# Editing a minibinder against a STAS domain-containing protein

The target is a STAS domain-containing protein from Sphingomonadaceae.

Target sequence: MMRKIVLPARCDRAAAEALLPEFQAALGAGPLSVDASETRQIGQAMLQLLLSARRTGDGATITPSPALLDAARLTGLENALFEGNTV

Starting binder: MSEFKNEKDLFVEVLKILFREGGEMEKEMLDVAKSGGLSKEEAIEAIEKIKERYIKQFEEKLKGFPNPEEWLEIAVATLNWTAALLKAEVKKR

In silico complex, binder last:
Amino acid sequence: MMRKIVLPARCDRAAAEALLPEFQAALGAGPLSVDASETRQIGQAMLQLLLSARRTGDGATITPSPALLDAARLTGLENALFEGNTV
Amino acid sequence: MSEFKNEKDLFVEVLKILFREGGEMEKEMLDVAKSGGLSKEEAIEAIEKIKERYIKQFEEKLKGFPNPEEWLEIAVATLNWTAALLKAEVKKR
């Protein structure tokens, strides 16, 4: 069974803190899909949450947005966020 | 008693540290970036020094966790990103 979490357009610190319990509940319960396709703003806390989720349990598959791709390039973490993604 | 029994508990405890320390660092850097008492060069240097101090703090706080180097890598990458954005804002003043 796949769990899905949809990220909001603004992923600031408050959004990351609000989503943390949902990520905790989903991790280890099977595959996790994180849909960031509508995210237009992303901050430090959300990047920390996504990177940490990818390395925990079964990990997560992240569907990016242009803003997330830009952040991944600036941090040098494109592989950490997207390695193993298909299509 | 403070030992981690599963990956979900570890995840939450690490993220609590990342969110708290990262938020404090952002606030300090923002205060420097908006200060009228520093030149652009002084503000950029101060932001870099703040980043280096918080990296050391993360290293210390993460030592008690499994695989602390991997968690520290996440911290460093995201702190570097934040510092770069705020230094760029200073340069635009």

None of these binders has been made or tested; all structures and binding effects are predictions.

## Variant 1: p.Lys8Ala and p.Phe11Trp

With p.Lys8Ala and p.Phe11Trp, predicted binding is far worse than for the incumbent, here the starting design. In binder helix 1, Phe11 lies among target Leu20, Phe23, Leu27, Leu49, Ser52, Ala53 and Thr56. Tryptophan keeps these neighbors and adds hydrogen bonds to target Thr56 and the Ser52 backbone, but binder Leu15 loses target Leu20. Binder position 8 trades target Gln24 for Leu27. The larger ring may disturb the helix's seating, although losing the lysine could also matter. Neither edit is kept.

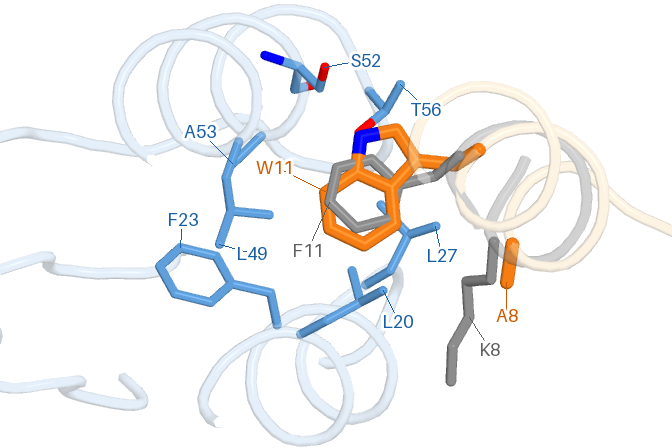
Edits p.Phe11Trp and p.Lys8Ala (old side chains gray, new orange) with target Leu20, Phe23, Leu27, Leu49, Ser52 and Thr56 (blue). Dashes in these pictures mark polar contacts in a single prediction; the discussion ignores those that don't recur across predictions.

## Variant 2: p.Pro66Lys and p.Ile74Val

The pairing of p.Pro66Lys and p.Ile74Val is predicted to be unfavorable for binding. Binder position 66 lies in a loop, with no lasting target contact before or after. In binder helix 3, Ile74 rests against target Leu51, Ser52 and Arg55; valine, one carbon smaller, exchanges Ser52 for Gln48. It may fill this site less well, or the loop may need proline's rigidity. The incumbent stands.

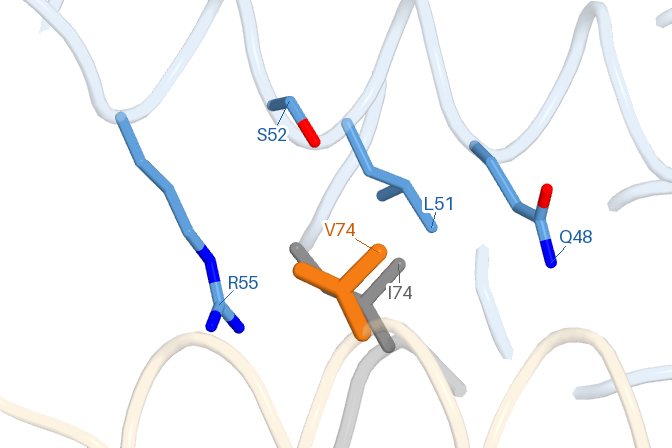
Edit p.Ile74Val with target Gln48, Leu51, Ser52 and Arg55.

## Variant 3: p.Ile74Met and p.Trp81Phe

Given p.Ile74Met and p.Trp81Phe, the variant is expected to fall short of the incumbent in binding. Binder Met74 keeps target Leu51 and gains Gln48, but gives up Ser52 and Arg55. Two turns along, binder Phe81 loses target Gln44 and picks up Ala71 and Leu74. Both replacements remain hydrophobic, which suggests that shape matters at one or both sites. Both are discarded.

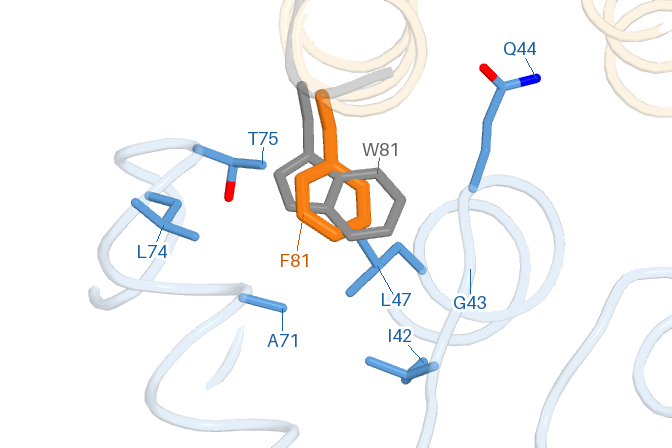
Edit p.Trp81Phe with target Gly43, Gln44, Leu47, Ala71, Leu74 and Thr75.

## Variant 4: p.Val12Ala and p.Thr78Ile

Relative to the incumbent, p.Val12Ala and p.Thr78Ile make the modelled interaction weaker. In binder helix 1, Ala12 still meets target Gln24. In helix 3, binder Ile78 fits against target Gln44, Leu47 and Gln48, but lacks the hydroxyl that hydrogen-bonds threonine to Gln48. A site flanked by glutamines plausibly prefers a polar partner, though the smaller alanine may share the blame. The starting design remains.

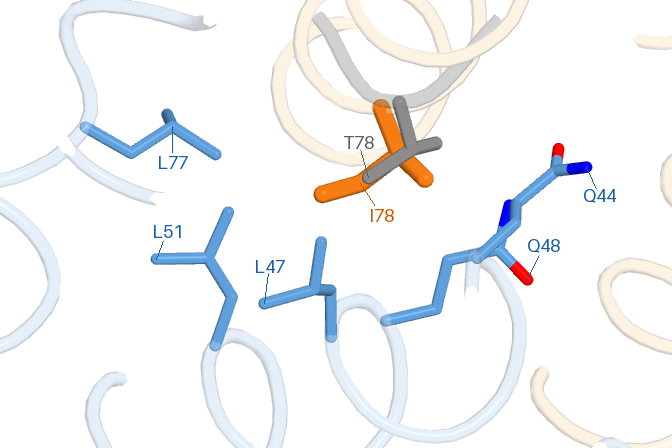
Edit p.Thr78Ile with target Gln44, Leu47, Gln48, Leu51 and Leu77.

## Variant 5: p.Glu26Asp and p.Glu70Tyr

Compared with the incumbent, the variant carrying p.Glu26Asp and p.Glu70Tyr has far worse predicted binding. Binder Asp26, in helix 1, preserves the salt bridge to target Arg13 and hydrogen-bonds to Gln44. Binder Tyr70, in helix 3, keeps a backbone hydrogen bond to target Arg55 and adds packing there. Binder Trp81 loses target Gln44, but the contacts hardly explain so large a decline. Neither edit survives.

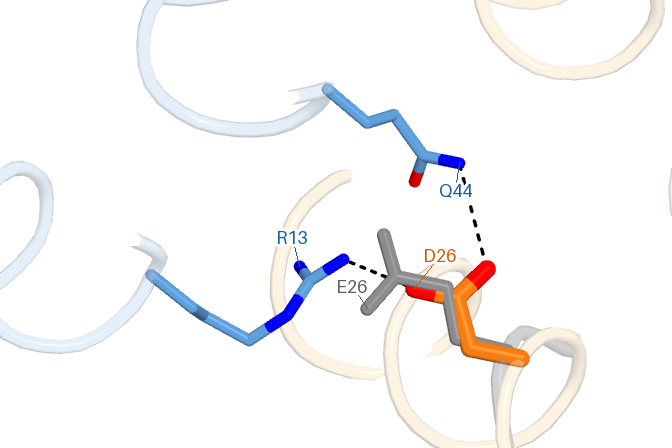
Edit p.Glu26Asp with target Arg13 and Gln44.

## Variant 6: p.Trp71Phe and p.Ile74Val

Together, p.Trp71Phe and p.Ile74Val have an unfavorable computed effect on binding. In binder helix 3, Phe71 touches target Ser52 as tryptophan does, while binder Val74 loses target Ser52 and Arg55 and gains Gln48. Shrinking two side chains a turn apart may leave this face underpacked. The incumbent is unchanged.

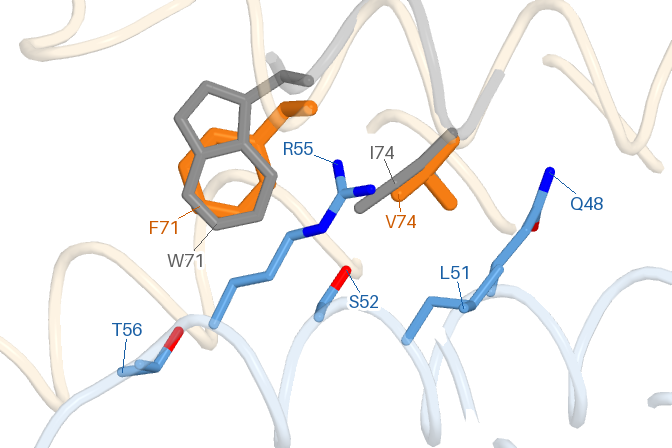
Edits p.Ile74Val and p.Trp71Phe with target Gln48, Leu51, Ser52, Arg55 and Thr56.

## Variant 7: p.Met1Asn and p.Arg20Glu

Given p.Met1Asn and p.Arg20Glu, the variant is expected to surpass the incumbent in binding. Neither the binder's first residue nor position 20, in helix 1, holds a target contact before or after, so contacts do not explain the gain. One possibility is electrostatic: neighboring binder Phe19 adjoins target Arg13, whose positive charge should suit a nearby glutamate better than an arginine. Both edits enter the new incumbent.

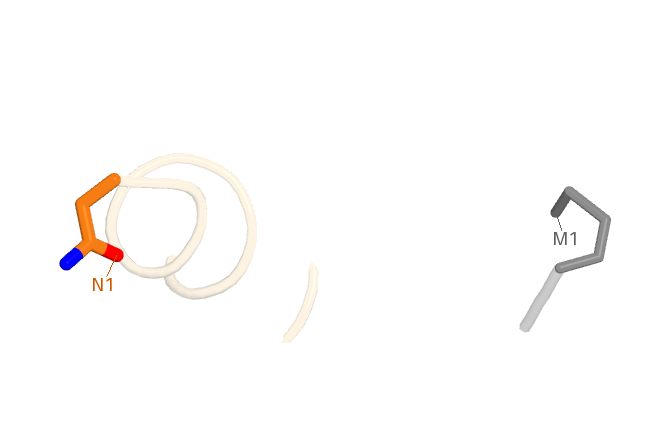
Edit p.Met1Asn, with the old binder laid onto the new pose and no target residue near enough to draw.

## Variant 8: p.Leu18Met and p.Leu85Gln

Relative to the incumbent, p.Leu18Met and p.Leu85Gln make the predicted interaction neither clearly stronger nor weaker. Binder Met18, in helix 1, takes over leucine's packing against target Gln48. Binder Gln85, in helix 3, only grazes target Leu74, and the leucine it replaces has no persistent partner. The interface changes little, and the edits are set aside.

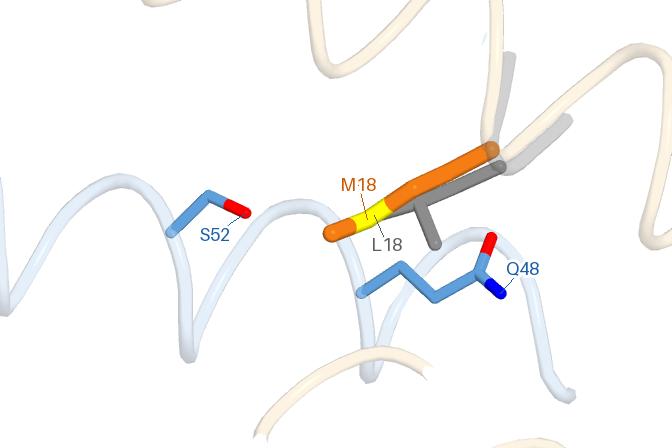
Edit p.Leu18Met with target Gln48 and Ser52.

## Variant 9: p.Leu15Ala and p.Phe19Tyr

With p.Leu15Ala and p.Phe19Tyr, computed binding is far worse than the incumbent's. In helix 1, binder Leu15 covers target Leu20, Gln48, Leu49 and Ser52, and binder Phe19 covers target Ala16, Glu17 and Ala45. The variant cannot be placed reliably, so its contacts are unknown. Alanine may leave a cavity, or tyrosine's hydroxyl may be hard to accommodate. Both edits are dropped.

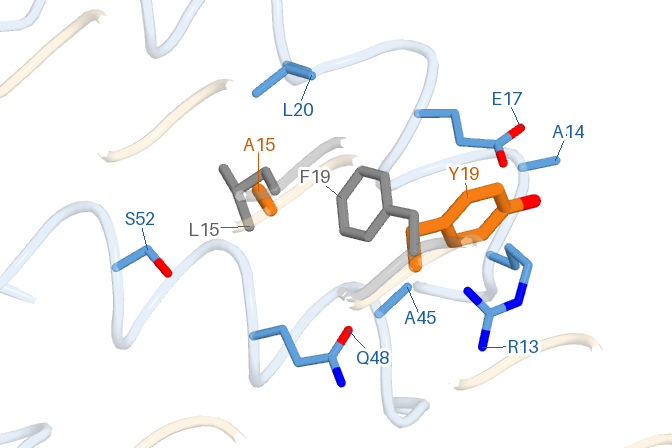
Edits p.Phe19Tyr and p.Leu15Ala, laid onto the earlier pose, with target Arg13, Glu17, Leu20, Ala45, Gln48 and Ser52.

## Variant 10: p.Phe11Leu and p.Leu18His

The combination of p.Phe11Leu and p.Leu18His is predicted to be highly unfavorable for binding. No trustworthy bound arrangement emerges. Leucine may underfill the largely hydrophobic pocket that holds binder Phe11, while histidine puts a polar ring where binder Leu18 leans on target Gln48. Either could be responsible, and the incumbent stays.

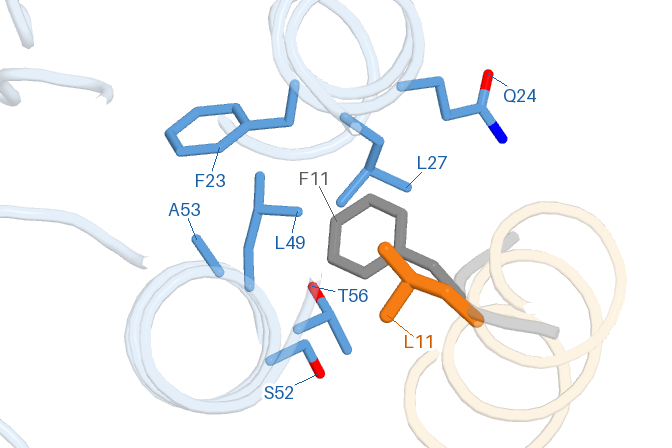
Edit p.Phe11Leu with target Phe23, Leu27, Leu49, Ser52, Ala53 and Thr56.

## Variant 11: p.Glu7Asp and p.Glu26Asp

Given p.Glu7Asp and p.Glu26Asp, binding is expected to fall far short of the incumbent's. Both helix 1 edits keep the charge but shorten the side chain. Binder Asp7 loses the hydrogen bond to the backbone of target Gly57; binder Asp26 again keeps target Arg13 and replaces packing against Gln44 with a hydrogen bond. Reach appears to matter at one site or both. Neither edit is retained.

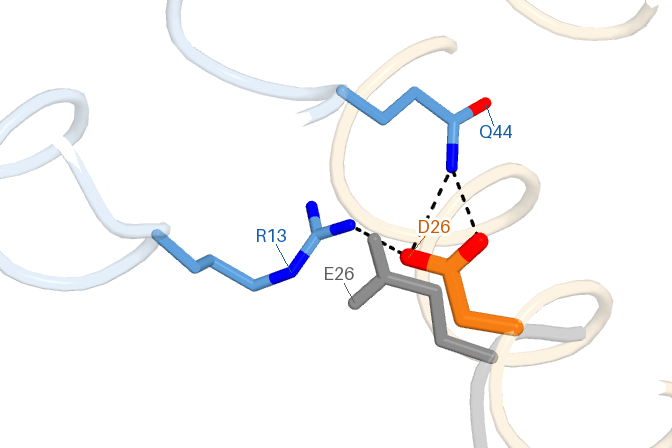
Edit p.Glu26Asp beside target Arg13 and Gln44.

## Variant 12: p.Phe11His and p.Thr82Gln

Relative to the incumbent, p.Phe11His and p.Thr82Gln make the predicted interaction far weaker. The variant's placement is too uncertain to assign contacts. Histidine is smaller and more polar than binder Phe11, probably a poor match for the target's leucine-lined pocket. Glutamine may also upset the hydrogen bond from binder Thr82, in helix 3, to target Gln44. Both edits are rejected.

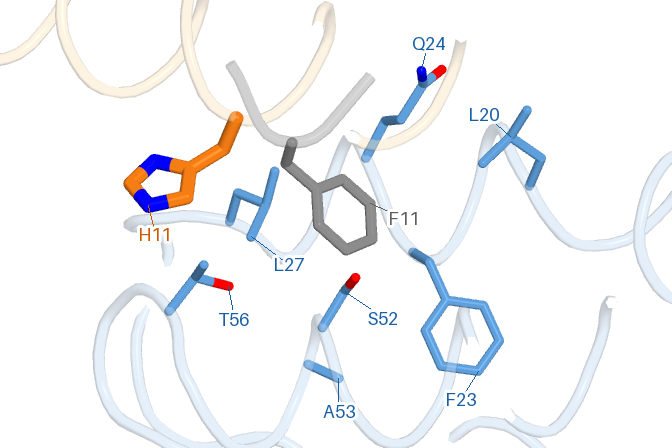
Edit p.Phe11His with target Leu20, Phe23, Leu27, Ser52, Ala53 and Thr56.

## Variant 13: p.Ile74Glu and p.Thr82Val

Set against the incumbent, p.Ile74Glu with p.Thr82Val gives far worse modelled binding. In the incumbent, binder Ile74 lies against target Leu51 and Arg55, and binder Thr82 hydrogen-bonds to target Gln44. The variant yields no dependable complex, but burying a carboxylate beside leucine is likely costly, even with arginine nearby, and valine's side chain cannot hydrogen-bond. The incumbent holds.

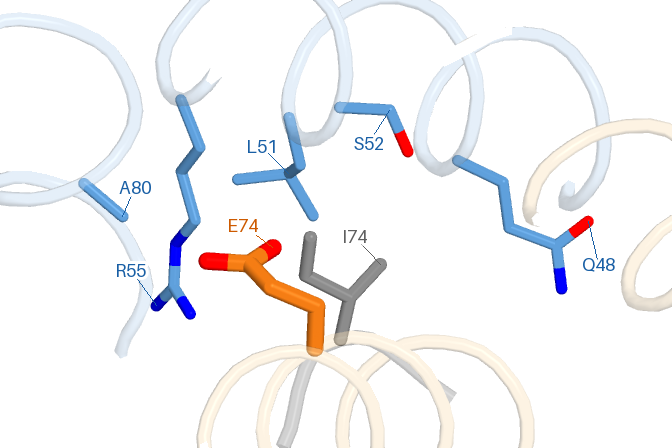
Edit p.Ile74Glu, laid onto the earlier pose, with target Gln48, Leu51, Ser52 and Arg55.

## Variant 14: p.Glu70Trp and p.Thr82Val

For binding the target, p.Glu70Trp with p.Thr82Val is predicted to be unfavorable. Binder Trp70 keeps its backbone hydrogen bond and spreads over target Arg55 and Thr56. Binder Val82 touches target Gln44 without bonding to it, and binder Glu26 loses both target Arg13 and Gln44. The lost threonine hydroxyl or the bulky new ring may outweigh the added packing. Neither edit is carried forward.

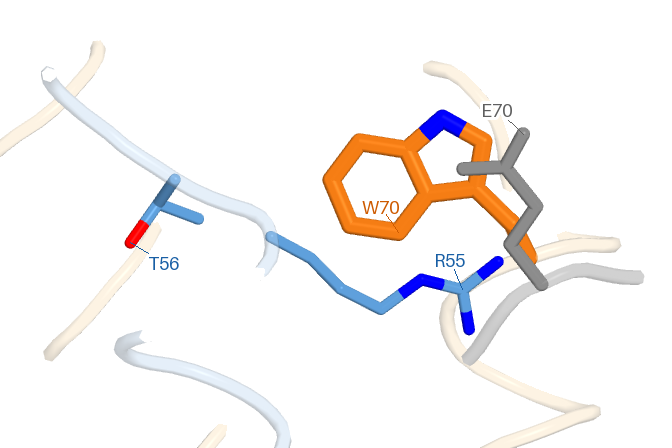
Edit p.Glu70Trp with target Arg55 and Thr56.

## Variant 15: p.Trp71Phe and p.Ile74Val

Given p.Trp71Phe and p.Ile74Val, now in a binder carrying Asn1 and Glu20, the variant is expected to bind far less well than the incumbent. This time binder Phe71 loses target Ser52, while binder Val74 retains target Leu51 and Arg55. The contacts differ from variant 6 but the direction agrees, suggesting that side-chain volume matters more than any single contact. The pair is again discarded.

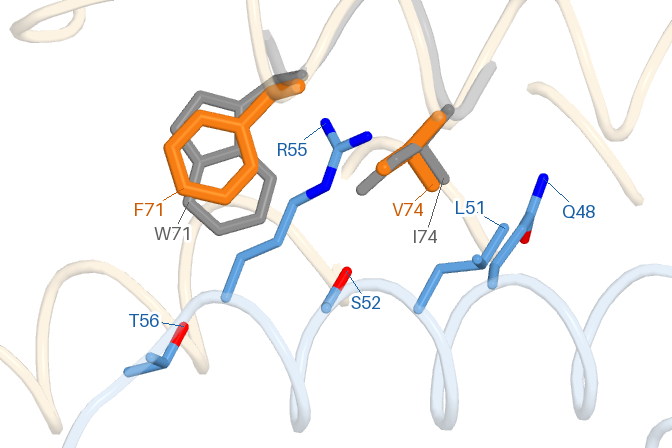
Edits p.Ile74Val and p.Trp71Phe beside target Gln48, Leu51, Ser52, Arg55 and Thr56.

## Variant 16: p.Leu15Met and p.Phe19Trp

Relative to the incumbent, p.Leu15Met and p.Phe19Trp leave the computed interaction about equally strong. Binder Met15 keeps all of leucine's partners. Binder Trp19 adds target Leu20, Gln48 and Leu49, plus a hydrogen bond to the Ala45 backbone, but binder Glu26 loses target Arg13 and Gln44. Gains and losses may cancel. Large hydrophobic residues seem tolerated here, though the incumbent stays.

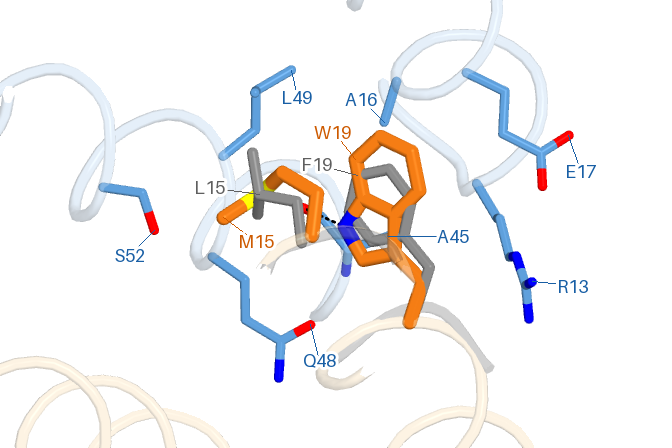
Edits p.Phe19Trp and p.Leu15Met with target Arg13, Ala16, Glu17, Ala45, Gln48 and Leu49.

## Variant 17: p.Glu73Ser and p.Leu85Met

With p.Glu73Ser and p.Leu85Met, predicted binding is roughly equivalent to the incumbent's. In helix 3, binder Glu73 forms a salt bridge with target Arg55, which serine only brushes. Binder Met85 gains a marginal contact with target Leu74. The salt bridge seems dispensable, perhaps because water competes for both charges. The edits are not adopted.

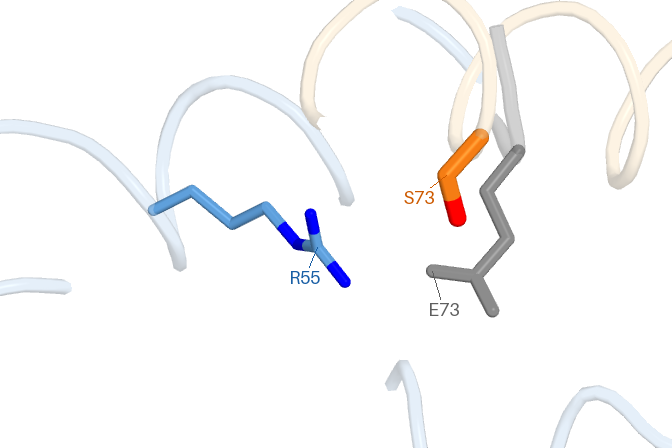
Edit p.Glu73Ser with target Arg55.

## Variant 18: p.Glu70Val and p.Thr78Asn

Together, p.Glu70Val and p.Thr78Asn are predicted to be highly favorable for binding. Binder Val70 packs against target Arg55, replacing a backbone hydrogen bond. Binder Asn78 hydrogen-bonds to target Gln44 instead of Gln48, while nestling against both and Leu47. In helix 1, binder Lys8 gains hydrogen bonds to target Gln24 and Ala25, although binder Phe11 and Leu15 shed some packing.

Valine may suit the aliphatic stem of arginine, and asparagine's amide may complement glutamine's, but neither edit can be credited alone. This variant becomes the incumbent.

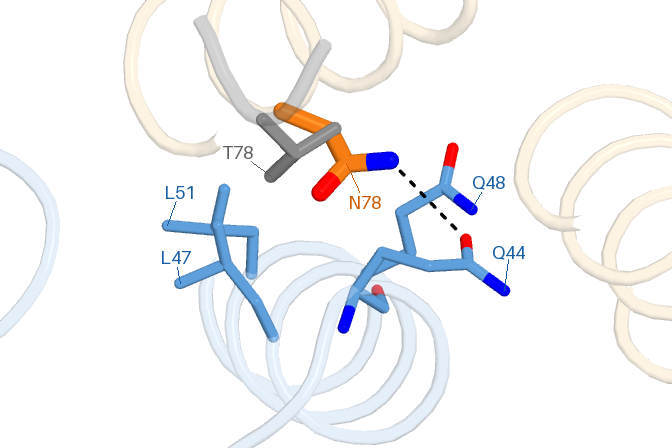
Edit p.Thr78Asn with target Gln44, Leu47, Gln48 and Leu51.

## Variant 19: p.Gly37Ser and p.Trp81Phe

Given p.Gly37Ser and p.Trp81Phe, the variant is expected to fall short of the incumbent in binding. Binder loop position 37 has no regular target partner either way. Binder Trp81 now spans target Leu47, Ala71, Ala72, Thr75 and Leu77; phenylalanine misses both alanines, and binder Ala77 loses target Leu77. Taken with variant 3, this suggests that the broader ring fits better, although the loop edit could contribute. Neither edit is kept.

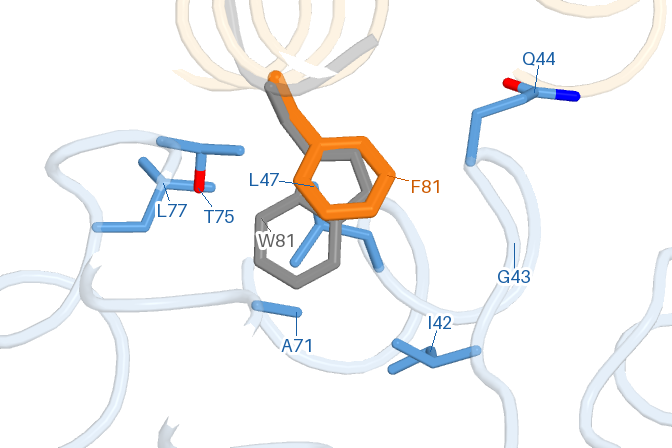
Edit p.Trp81Phe with target Leu47, Ala71, Thr75 and Leu77.

## The design with p.Met1Asn, p.Arg20Glu, p.Glu70Val and p.Thr78Asn

Variant 18 is the best overall, with a confidently modelled interface and far better predicted binding than the starting design. In this complex, binder Glu20 forms the salt bridge to target Arg13 originally made by binder Glu26.

Final binder: NSEFKNEKDLFVEVLKILFEEGGEMEKEMLDVAKSGGLSKEEAIEAIEKIKERYIKQFEEKLKGFPNPEVWLEIAVANLNWTAALLKAEVKKR

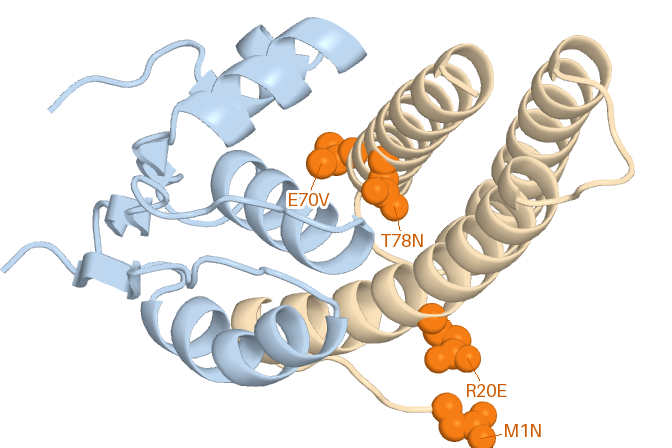
The whole final complex, with the target pale blue, the binder pale orange and side chains that differ from the start as orange spheres.

## What this target wants from a binder

The predictions favor two binder helices with well-fitted hydrophobic faces. Binder Phe11, Leu15 and Phe19 cover the target surface around Leu20, Phe23, Leu27, Ala45 and Leu49. Binder position 11 does best with phenylalanine, while 15 and 19 jointly accept methionine and tryptophan. In helix 3, binder Trp71 and Ile74 supply bulk around target Leu51 to Thr56, and binder Trp81 reaches from target Leu47 to Ala71 and Thr75.

Around this core, the favored binder has valine at 70, hydrogen-bonding asparagine at 78, threonine at 82, and glutamates at 7, 20 and 26. Its positions 73 and 85 appear permissive.

Because every edit comes paired with another, these preferences remain inferences. Within that limit, the predictions argue against resizing binder Phe11 or making it polar, shrinking the hydrophobic residues at 15, 71, 74 or 81, placing a charge at 74 or an aromatic ring at 70, shortening the acids at 7 and 26, and removing the polar groups at 78 and 82.